Designing a nanobody against a DjlA N-terminal domain protein

The surface this binder covers is a mostly helical patch, with some adjoining loop, where charged side chains mingle with nonpolar ones. It belongs to a co-chaperone DjlA N-terminal domain-containing protein from a Planctomycetaceae bacterium. All structures and outcomes here are predictions from a structural model, plausible but never measured.

Target sequence: MDKQQTVDYLVNIYAVIAADGEVERSETRVFEVIAREIGAGFFERKKAIEAYKESQATATLTGRWSEKVRNLEDMLFAAYCSGSLAPDEKEIIVTQARVLGIEKEQLTVIKTEAKQRFDALR

Starting nanobody: QVKLEESGGGSVQAGGSLRLSCAASGHTIRKFAVGWFRQVPGKEREGVARIRAYDGTTWYADSVRDRFTISQDNAKNTVYLQMNSLKLEDTAIYYCTLGPWNLTGPGGTDDVWGQGTQVTVSS

Modelled complex:
Amino acid sequence: MDKQQTVDYLVNIYAVIAADGEVERSETRVFEVIAREIGAGFFERKKAIEAYKESQATATLTGRWSEKVRNLEDMLFAAYCSGSLAPDEKEIIVTQARVLGIEKEQLTVIKTEAKQRFDALR
Amino acid sequence: QVKLEESGGGSVQAGGSLRLSCAASGHTIRKFAVGWFRQVPGKEREGVARIRAYDGTTWYADSVRDRFTISQDNAKNTVYLQMNSLKLEDTAIYYCTLGPWNLTGPGGTDDVWGQGTQVTVSS
């Protein structure tokens, strides 16, 4: 992913983390772990947070289909790490799945993968 | 980043069998359709078989139906192509692909491809 694709990726992660208002320390750590996994530096992370605070919306992803699927899985993983799938988080994730053309059954598979990742941390 | 590695290619006499393997890393195959294409030098790539790894739903080209079987082992993150009753016209480079979840047609919009493995069928 290029730098703008990386920023857009992280906007969507932060949207889930920030859905309830305040971002907790554990949610900040999840954001940073995901950012590091995709090779995002300090500037990409900062830009993503600023972009989300201004728009209050998810970003449109460009690039490879496999990276769009991973973004959705990371959004679900972040939601699990923040507690449970709150209604605001569910709405953000379902909306993103619709934008990506991901059907409900496929979303259920992606959700299961994210849950397994979360359970492996406990 | 997702990677696909094919193996199991080689030479076999007509009427023989081979099993190709496609090992995926960087993603779990359950989230995708995994497929096989083949290419004879000088010709366009041809879709062979696809599987939705989640539920095992398959698609086959007419030329290989009833002779080839695609399957998955989700625990090993691997897809297989069992090729039976091989014919001279099955000689090609076989490529593993990973792409969108729907199975309409041979694929072709897949954004991840392996390096290919040679299959040679002789009389």

Residues are numbered sequentially along each chain, not by an antibody scheme. Every mutation is in the nanobody, and each mutant is compared with its parent, the best design so far.

1. Q: The binder's Phe32, in CDR1, rests on target Trp65, Ser66 and Val69. In CDR3, Asp111 grazes target Arg64, and Val112 grazes Arg64 and Ser66. Does F32V with D111E and V112E reduce binding? A: Yes, predicted binding falls sharply, and no reliable pose emerges. Valine may be too small to replace the ring, though the glutamates could share the blame.

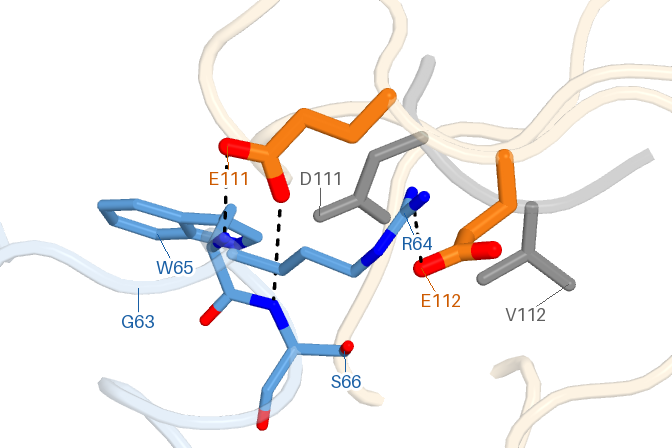
D111E and V112E near target Arg64, Trp65 and Ser66, with old side chains in gray, new ones in orange and target residues in blue. The close-ups each come from a single predicted structure, whose polar contacts are dashed; the description keeps to bonds found in a majority of the models.

2. Q: Thr28, in CDR1, lies against target Glu113 and hydrogen-bonds to it. Would you expect T28R, with D111Y and V112Y at the light contacts near target Arg64, to loosen the binder's hold? A: Yes, the predicted hold loosens greatly, leaving no dependable pose. Arginine could in principle pair with Glu113, so the bulky tyrosines may be the burden.

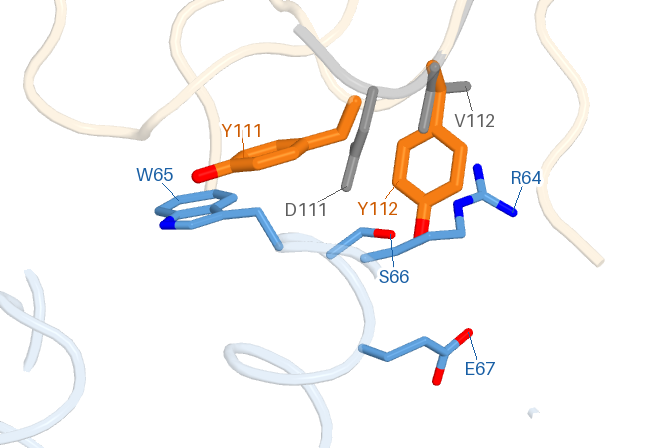
D111Y and V112Y, laid onto the parent's pose, near target Arg64, Trp65, Ser66 and Glu67.

3. Q: Phe32 sits on target Trp65, Ser66 and Val69, while CDR3's Gly108 has no lasting target contact. Does binding get worse or better with F32Y and G108S? A: Much worse, most likely, as the model cannot place the binder with confidence. The added hydroxyl may not fit that partly nonpolar spot, or the loop may need glycine's flexibility.

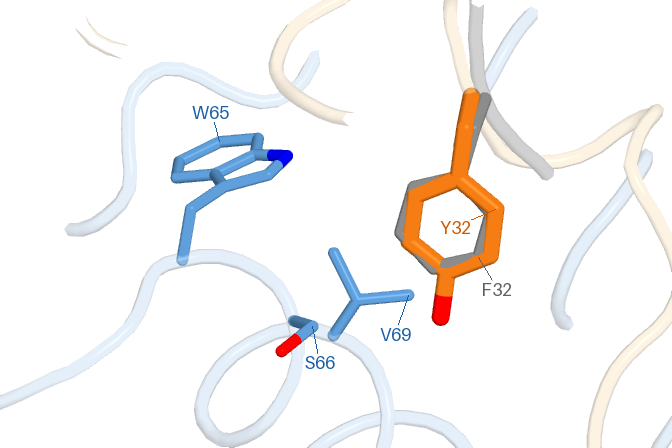
F32Y beside target Trp65, Ser66 and Val69.

4. Q: CDR2's Tyr54 leans on target Val109. In CDR3, Gly99 brushes target Trp65, and Trp101 covers target Gln106 and Val109. Should Y54D with G99S and W101E be considered a gain-of-binding mutant? A: No, it is predicted to lose binding heavily and has no convincing pose. Swapping aromatic rings for acids probably uncovers Val109 and brings negative charge toward target Glu105.

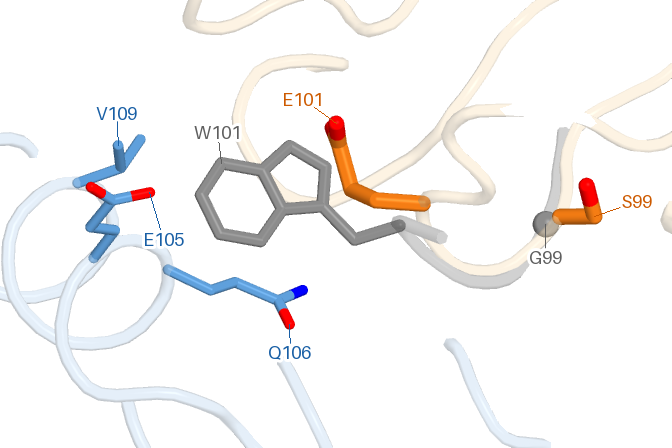
W101E and G99S, laid onto the parent's pose, with target Glu105, Gln106 and Val109.

5. Q: CDR1's His27 touches target Ser66 and Arg70, hydrogen-bonding to the backbone of the first and also to the second. Val112 only skims target Arg64 and Ser66. Would H27D with V112Q be a step backward? A: No, it is a predicted step forward, and this mutant becomes the parent. Gln112 lies against Arg64 and hydrogen-bonds to it, which may explain the gain. The other changes look unhelpful: Asp27 gives up the histidine's contacts and sits near the like-charged target Glu73, while the binder's Lys31 nears Arg70.

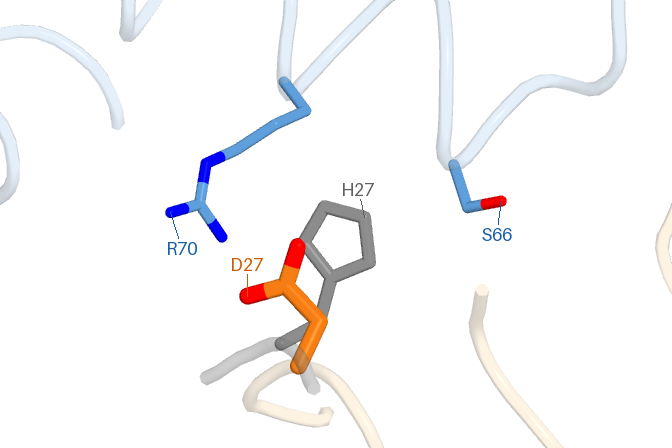
H27D with target Ser66 and Arg70.

6. Q: Tyr54 rests on target Val109. In CDR3, Pro100 rests on target Trp65, and Asp110 has no steady partner. True or false: Y54M with P100N and D110R changes binding very little. A: False; predicted binding deteriorates badly, with no trustworthy pose. Losing proline's stiff, nonpolar ring is one possible cause, and placing an arginine on the loop that faces target Arg64 is another.

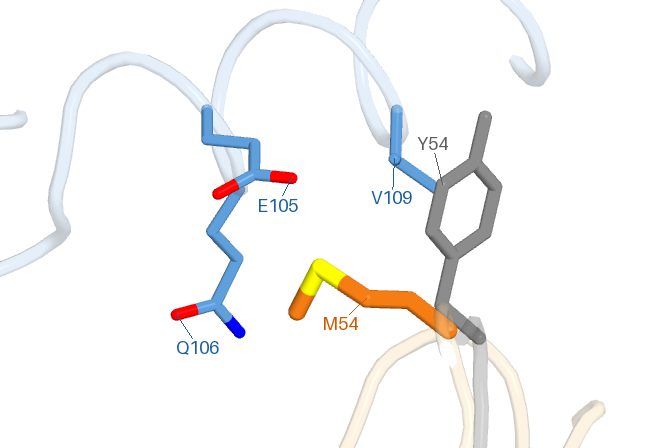
Y54M, laid onto the parent's pose, near target Glu105, Gln106 and Val109.

7. Q: CDR1's Lys31 forms a salt bridge with target Glu73, lies along Val69 and Glu113 near Arg70, and makes a backbone hydrogen bond with Gln106. Pro100 touches target Trp65, and Gln112 bonds to target Arg64. Does K31F with P100Y and Q112Y reduce binding? A: Yes, by a wide margin in the model, and the binder shifts. Phe31 settles on target Ser66, Val69 and Arg70, with a backbone hydrogen bond to Trp65. Tyr100 keeps the Trp65 contact, but Tyr112 finds no steady partner, and the binder's Phe32 leaves Val69. The new packing apparently cannot repay the lost salt bridge and the other broken contacts.

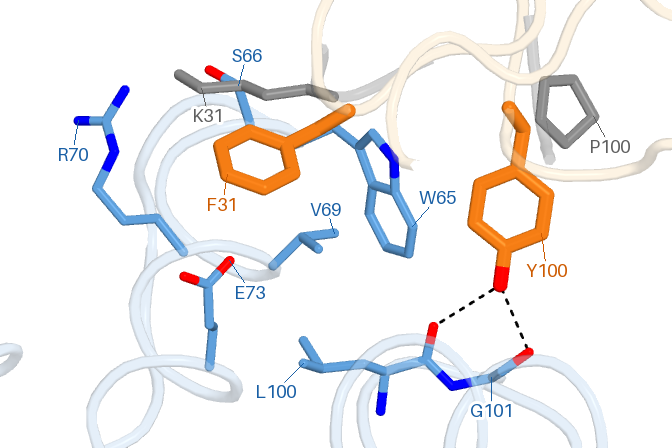
K31F and P100Y, with the parent laid onto the new pose, among target Trp65, Ser66, Val69, Arg70 and Glu73.

8. Q: Tyr54 touches target Val109, and its CDR2 neighbor Asp55 sits near the like-charged target Glu105. Would you expect Y54H with D55I to loosen the hold? A: Yes, the predicted hold loosens. His54 contacts both Glu105 and Val109, while Ile55 scarcely reaches Glu105. Removing a repulsion sounds helpful, but Phe32 slips off target Val69 and Gln112 loses its hydrogen bond to target Arg64. Those distant losses may outweigh the local relief.

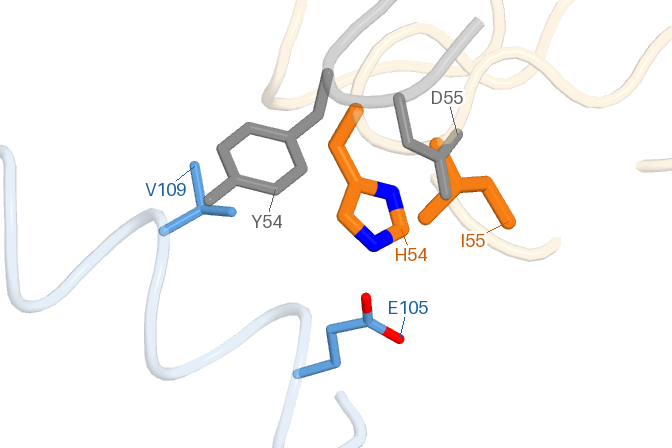
Y54H and D55I beside target Glu105 and Val109.

9. Q: Asp27 lies near the negative charge of target Glu73, and Phe32 rests on target Ser66 and Val69. Is binding worse or better with D27N and F32D? A: Far worse, most likely, and no credible pose is found. Asparagine should ease the repulsion, so suspicion falls on Asp32, a small charged group where a ring used to meet valine.

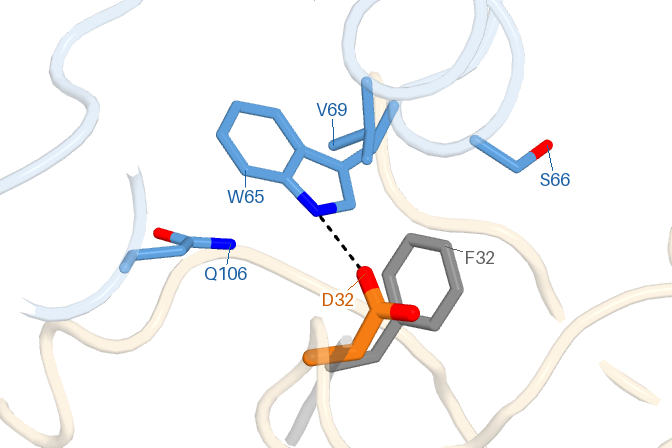
F32D with target Trp65, Ser66, Val69 and Gln106.

10. Q: Phe32 contacts target Ser66 and Val69, Tyr54 contacts target Val109, and Pro100 contacts target Trp65. Should F32R with Y54D and P100Q count as gaining binding? A: No, the predicted loss is large, and the binder has no assured placement. Each mutation puts a charged or polar group in place of a packing ring, which probably suits these nonpolar partners poorly.

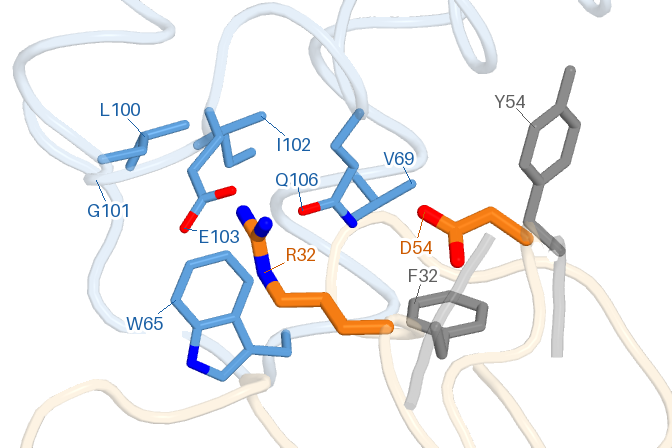
F32R and Y54D, laid onto the parent's pose, near target Trp65, Val69, Glu103 and Gln106.

11. Q: CDR1's Arg30 grazes target Val109, Lys31 pairs with target Glu73 amid its other contacts, and Gly99 brushes target Trp65. Would R30K with K31M and G99N be a step backward? A: Yes, predicted binding worsens greatly, without a reliable pose. Methionine has much of lysine's reach but none of its charge, so the missing salt bridge is a reasonable suspect.

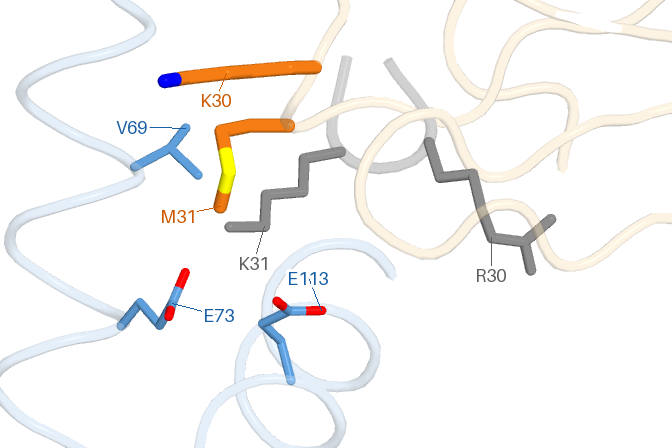
K31M and R30K near target Val69, Glu73 and Glu113.

12. Q: In this parent, Thr28 only just reaches target Glu113, Tyr54 lies on target Val109, and Gly99 skims target Trp65. True or false: T28I with Y54W and G99Y changes binding very little. A: False; predicted binding improves, and this is the new parent. Ile28 presses against Glu113, Trp54 moves onto target Glu105 and Gln106, and Tyr99 still only skims Trp65. The binder's Arg52 gains a salt bridge with target Glu103, while Arg30 and Lys31 gain packing on target Val109 and Ile110, respectively. These additions seem to offset the binder's Trp101 leaving Glu105, Gln106 and Val109, though no single mutation can take the credit.

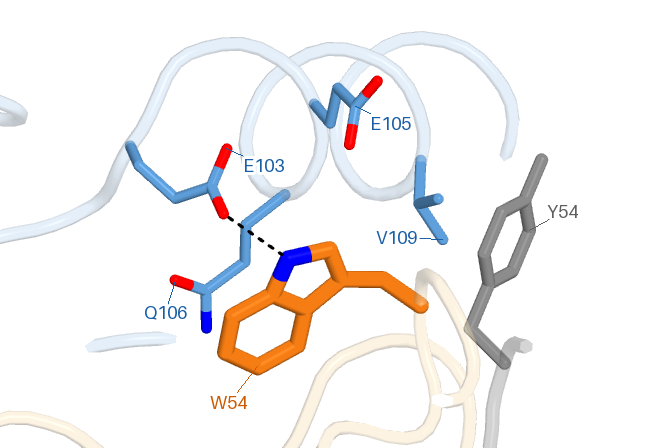
Y54W with target Glu103, Glu105, Gln106 and Val109.

13. Q: Lys31 still bridges to target Glu73 and now lies along target Val69, Ile110 and Glu113. The binder's Asp110 now rests on target Arg64 and hydrogen-bonds to Ser66 and the backbones of Trp65 and Ser66. Does K31W with D110I reduce binding? A: Yes, drastically in the prediction, which yields no dependable pose. Neither replacement can make the charged or polar side-chain contacts of the original, a likely reason for the drop.

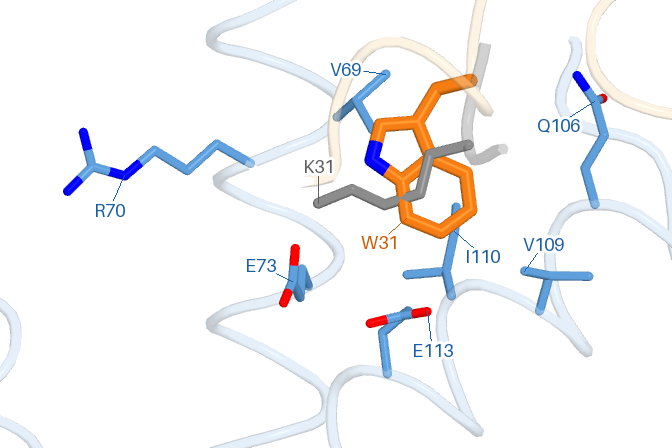
K31W among target Val69, Arg70, Glu73, Ile110 and Glu113.

14. Q: Ile28 touches target Glu113, Trp54 touches target Glu105 and Gln106, and CDR3's Pro106 has no lasting contact. Would you expect I28K with W54Y and P106S to loosen the hold? A: No, the predicted hold tightens, and this mutant takes over as parent. Lys28 forms a salt bridge with Glu113, Tyr54 returns to target Val109, and Ser106 has no steady partner. The binder's Arg52 switches from target Glu103 to Glu105, Phe32 regains target Trp65, and Trp101 reaches Glu103, although Arg30 and Lys31 lose their recently added packing. The new charge pair is a plausible contributor, but it is not tested alone.

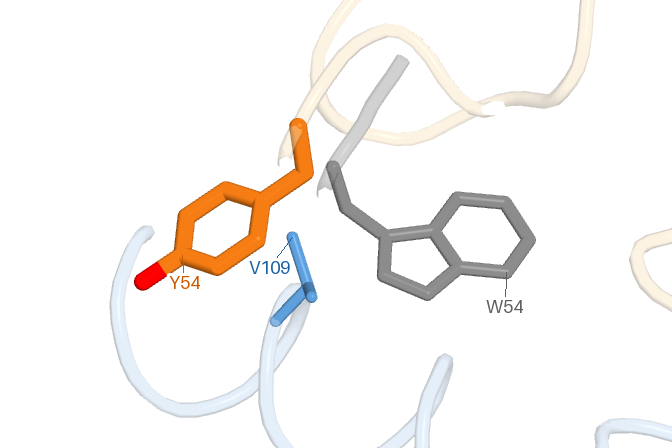
W54Y at target Val109, with the parent laid onto the new pose.

15. Q: CDR1's Gly26 brushes target Arg70. Trp101 spreads over target Glu103, Glu105, Gln106 and Val109, and CDR3's Asn102 grazes Glu103. Does binding get worse or better with G26H, W101F and N102K? A: Much worse, most likely. His26 still just brushes Arg70, Phe101 covers only Glu105 and Gln106, and Lys102 meets Glu103 without a salt bridge. The binder's Asp110 also loses its bond to the backbone of target Trp65. That loss and the smaller ring may both matter.

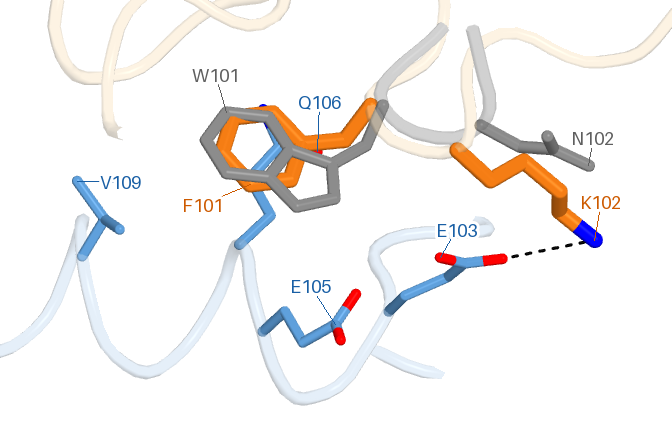
W101F and N102K beside target Glu103, Glu105, Gln106 and Val109.

16. Q: Asp27 remains near target Glu73, Phe32 sits on target Trp65, Ser66 and Val69, and Asp110 touches target Arg64 and bonds to the Trp65 backbone. Should D27Y with F32L and D110K be considered a gain-of-binding mutant? A: No, it suffers a large predicted loss. Tyr27 hydrogen-bonds to Glu73 and lies across target Val69, Arg70 and Glu73. However, Leu32 keeps only Val69, Lys110 merely grazes Trp65, and the binder's Trp101 leaves target Glu105 and Gln106. The attractive tyrosine contacts apparently cannot make up the difference.

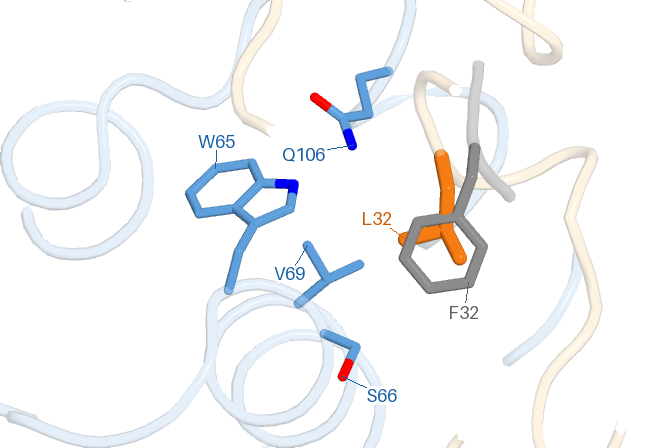
F32L with target Trp65, Ser66, Val69 and Gln106.

The best design overall is mutant 14, which carries H27D, T28K, G99Y, P106S and V112Q relative to the start. It is predicted to bind far better than the starting nanobody, and its modelled interface is confident.

Final sequence: QVKLEESGGGSVQAGGSLRLSCAASGDKIRKFAVGWFRQVPGKEREGVARIRAYDGTTWYADSVRDRFTISQDNAKNTVYLQMNSLKLEDTAIYYCTLYPWNLTGSGGTDDQWGQGTQVTVSS

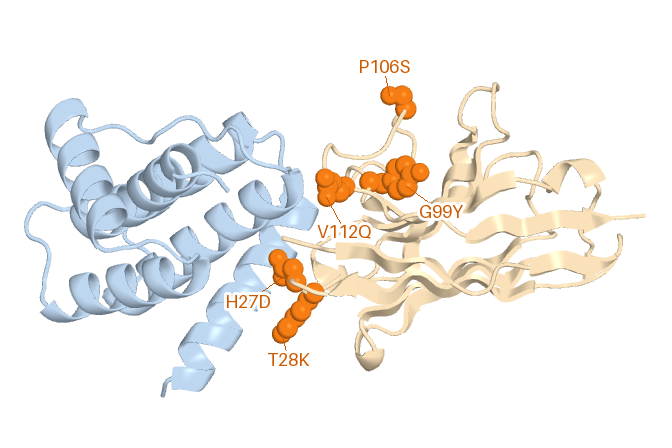
The final complex, with the target in pale blue, the binder in pale orange and side chains that differ from the start as orange spheres.

What does this target want? Because the mutations come in groups, each preference is an inference. The predictions favor positive side chains facing its glutamates: the binder's Lys31 at Glu73, Lys28 and Arg30 at Glu113, and Arg52 at Glu105. They favor aromatic packing too, with Phe32 on target Trp65, Ser66 and Val69, Trp101 across target Glu103, Glu105, Gln106 and Val109, and tyrosine or tryptophan at binder position 54. At target Arg64, Trp65 and Ser66, they favor the binder's Asp110 and Asp111, which supply hydrogen bonds.

The predictions argue against uncharged replacements for Lys31, acids at binder positions 32, 54 and 101, and basic or nonpolar replacements for Asp110. Every mutant that alters Phe32, Pro100 or Trp101 fares far worse, even when the substitution is conservative, so the model favors leaving those residues in place.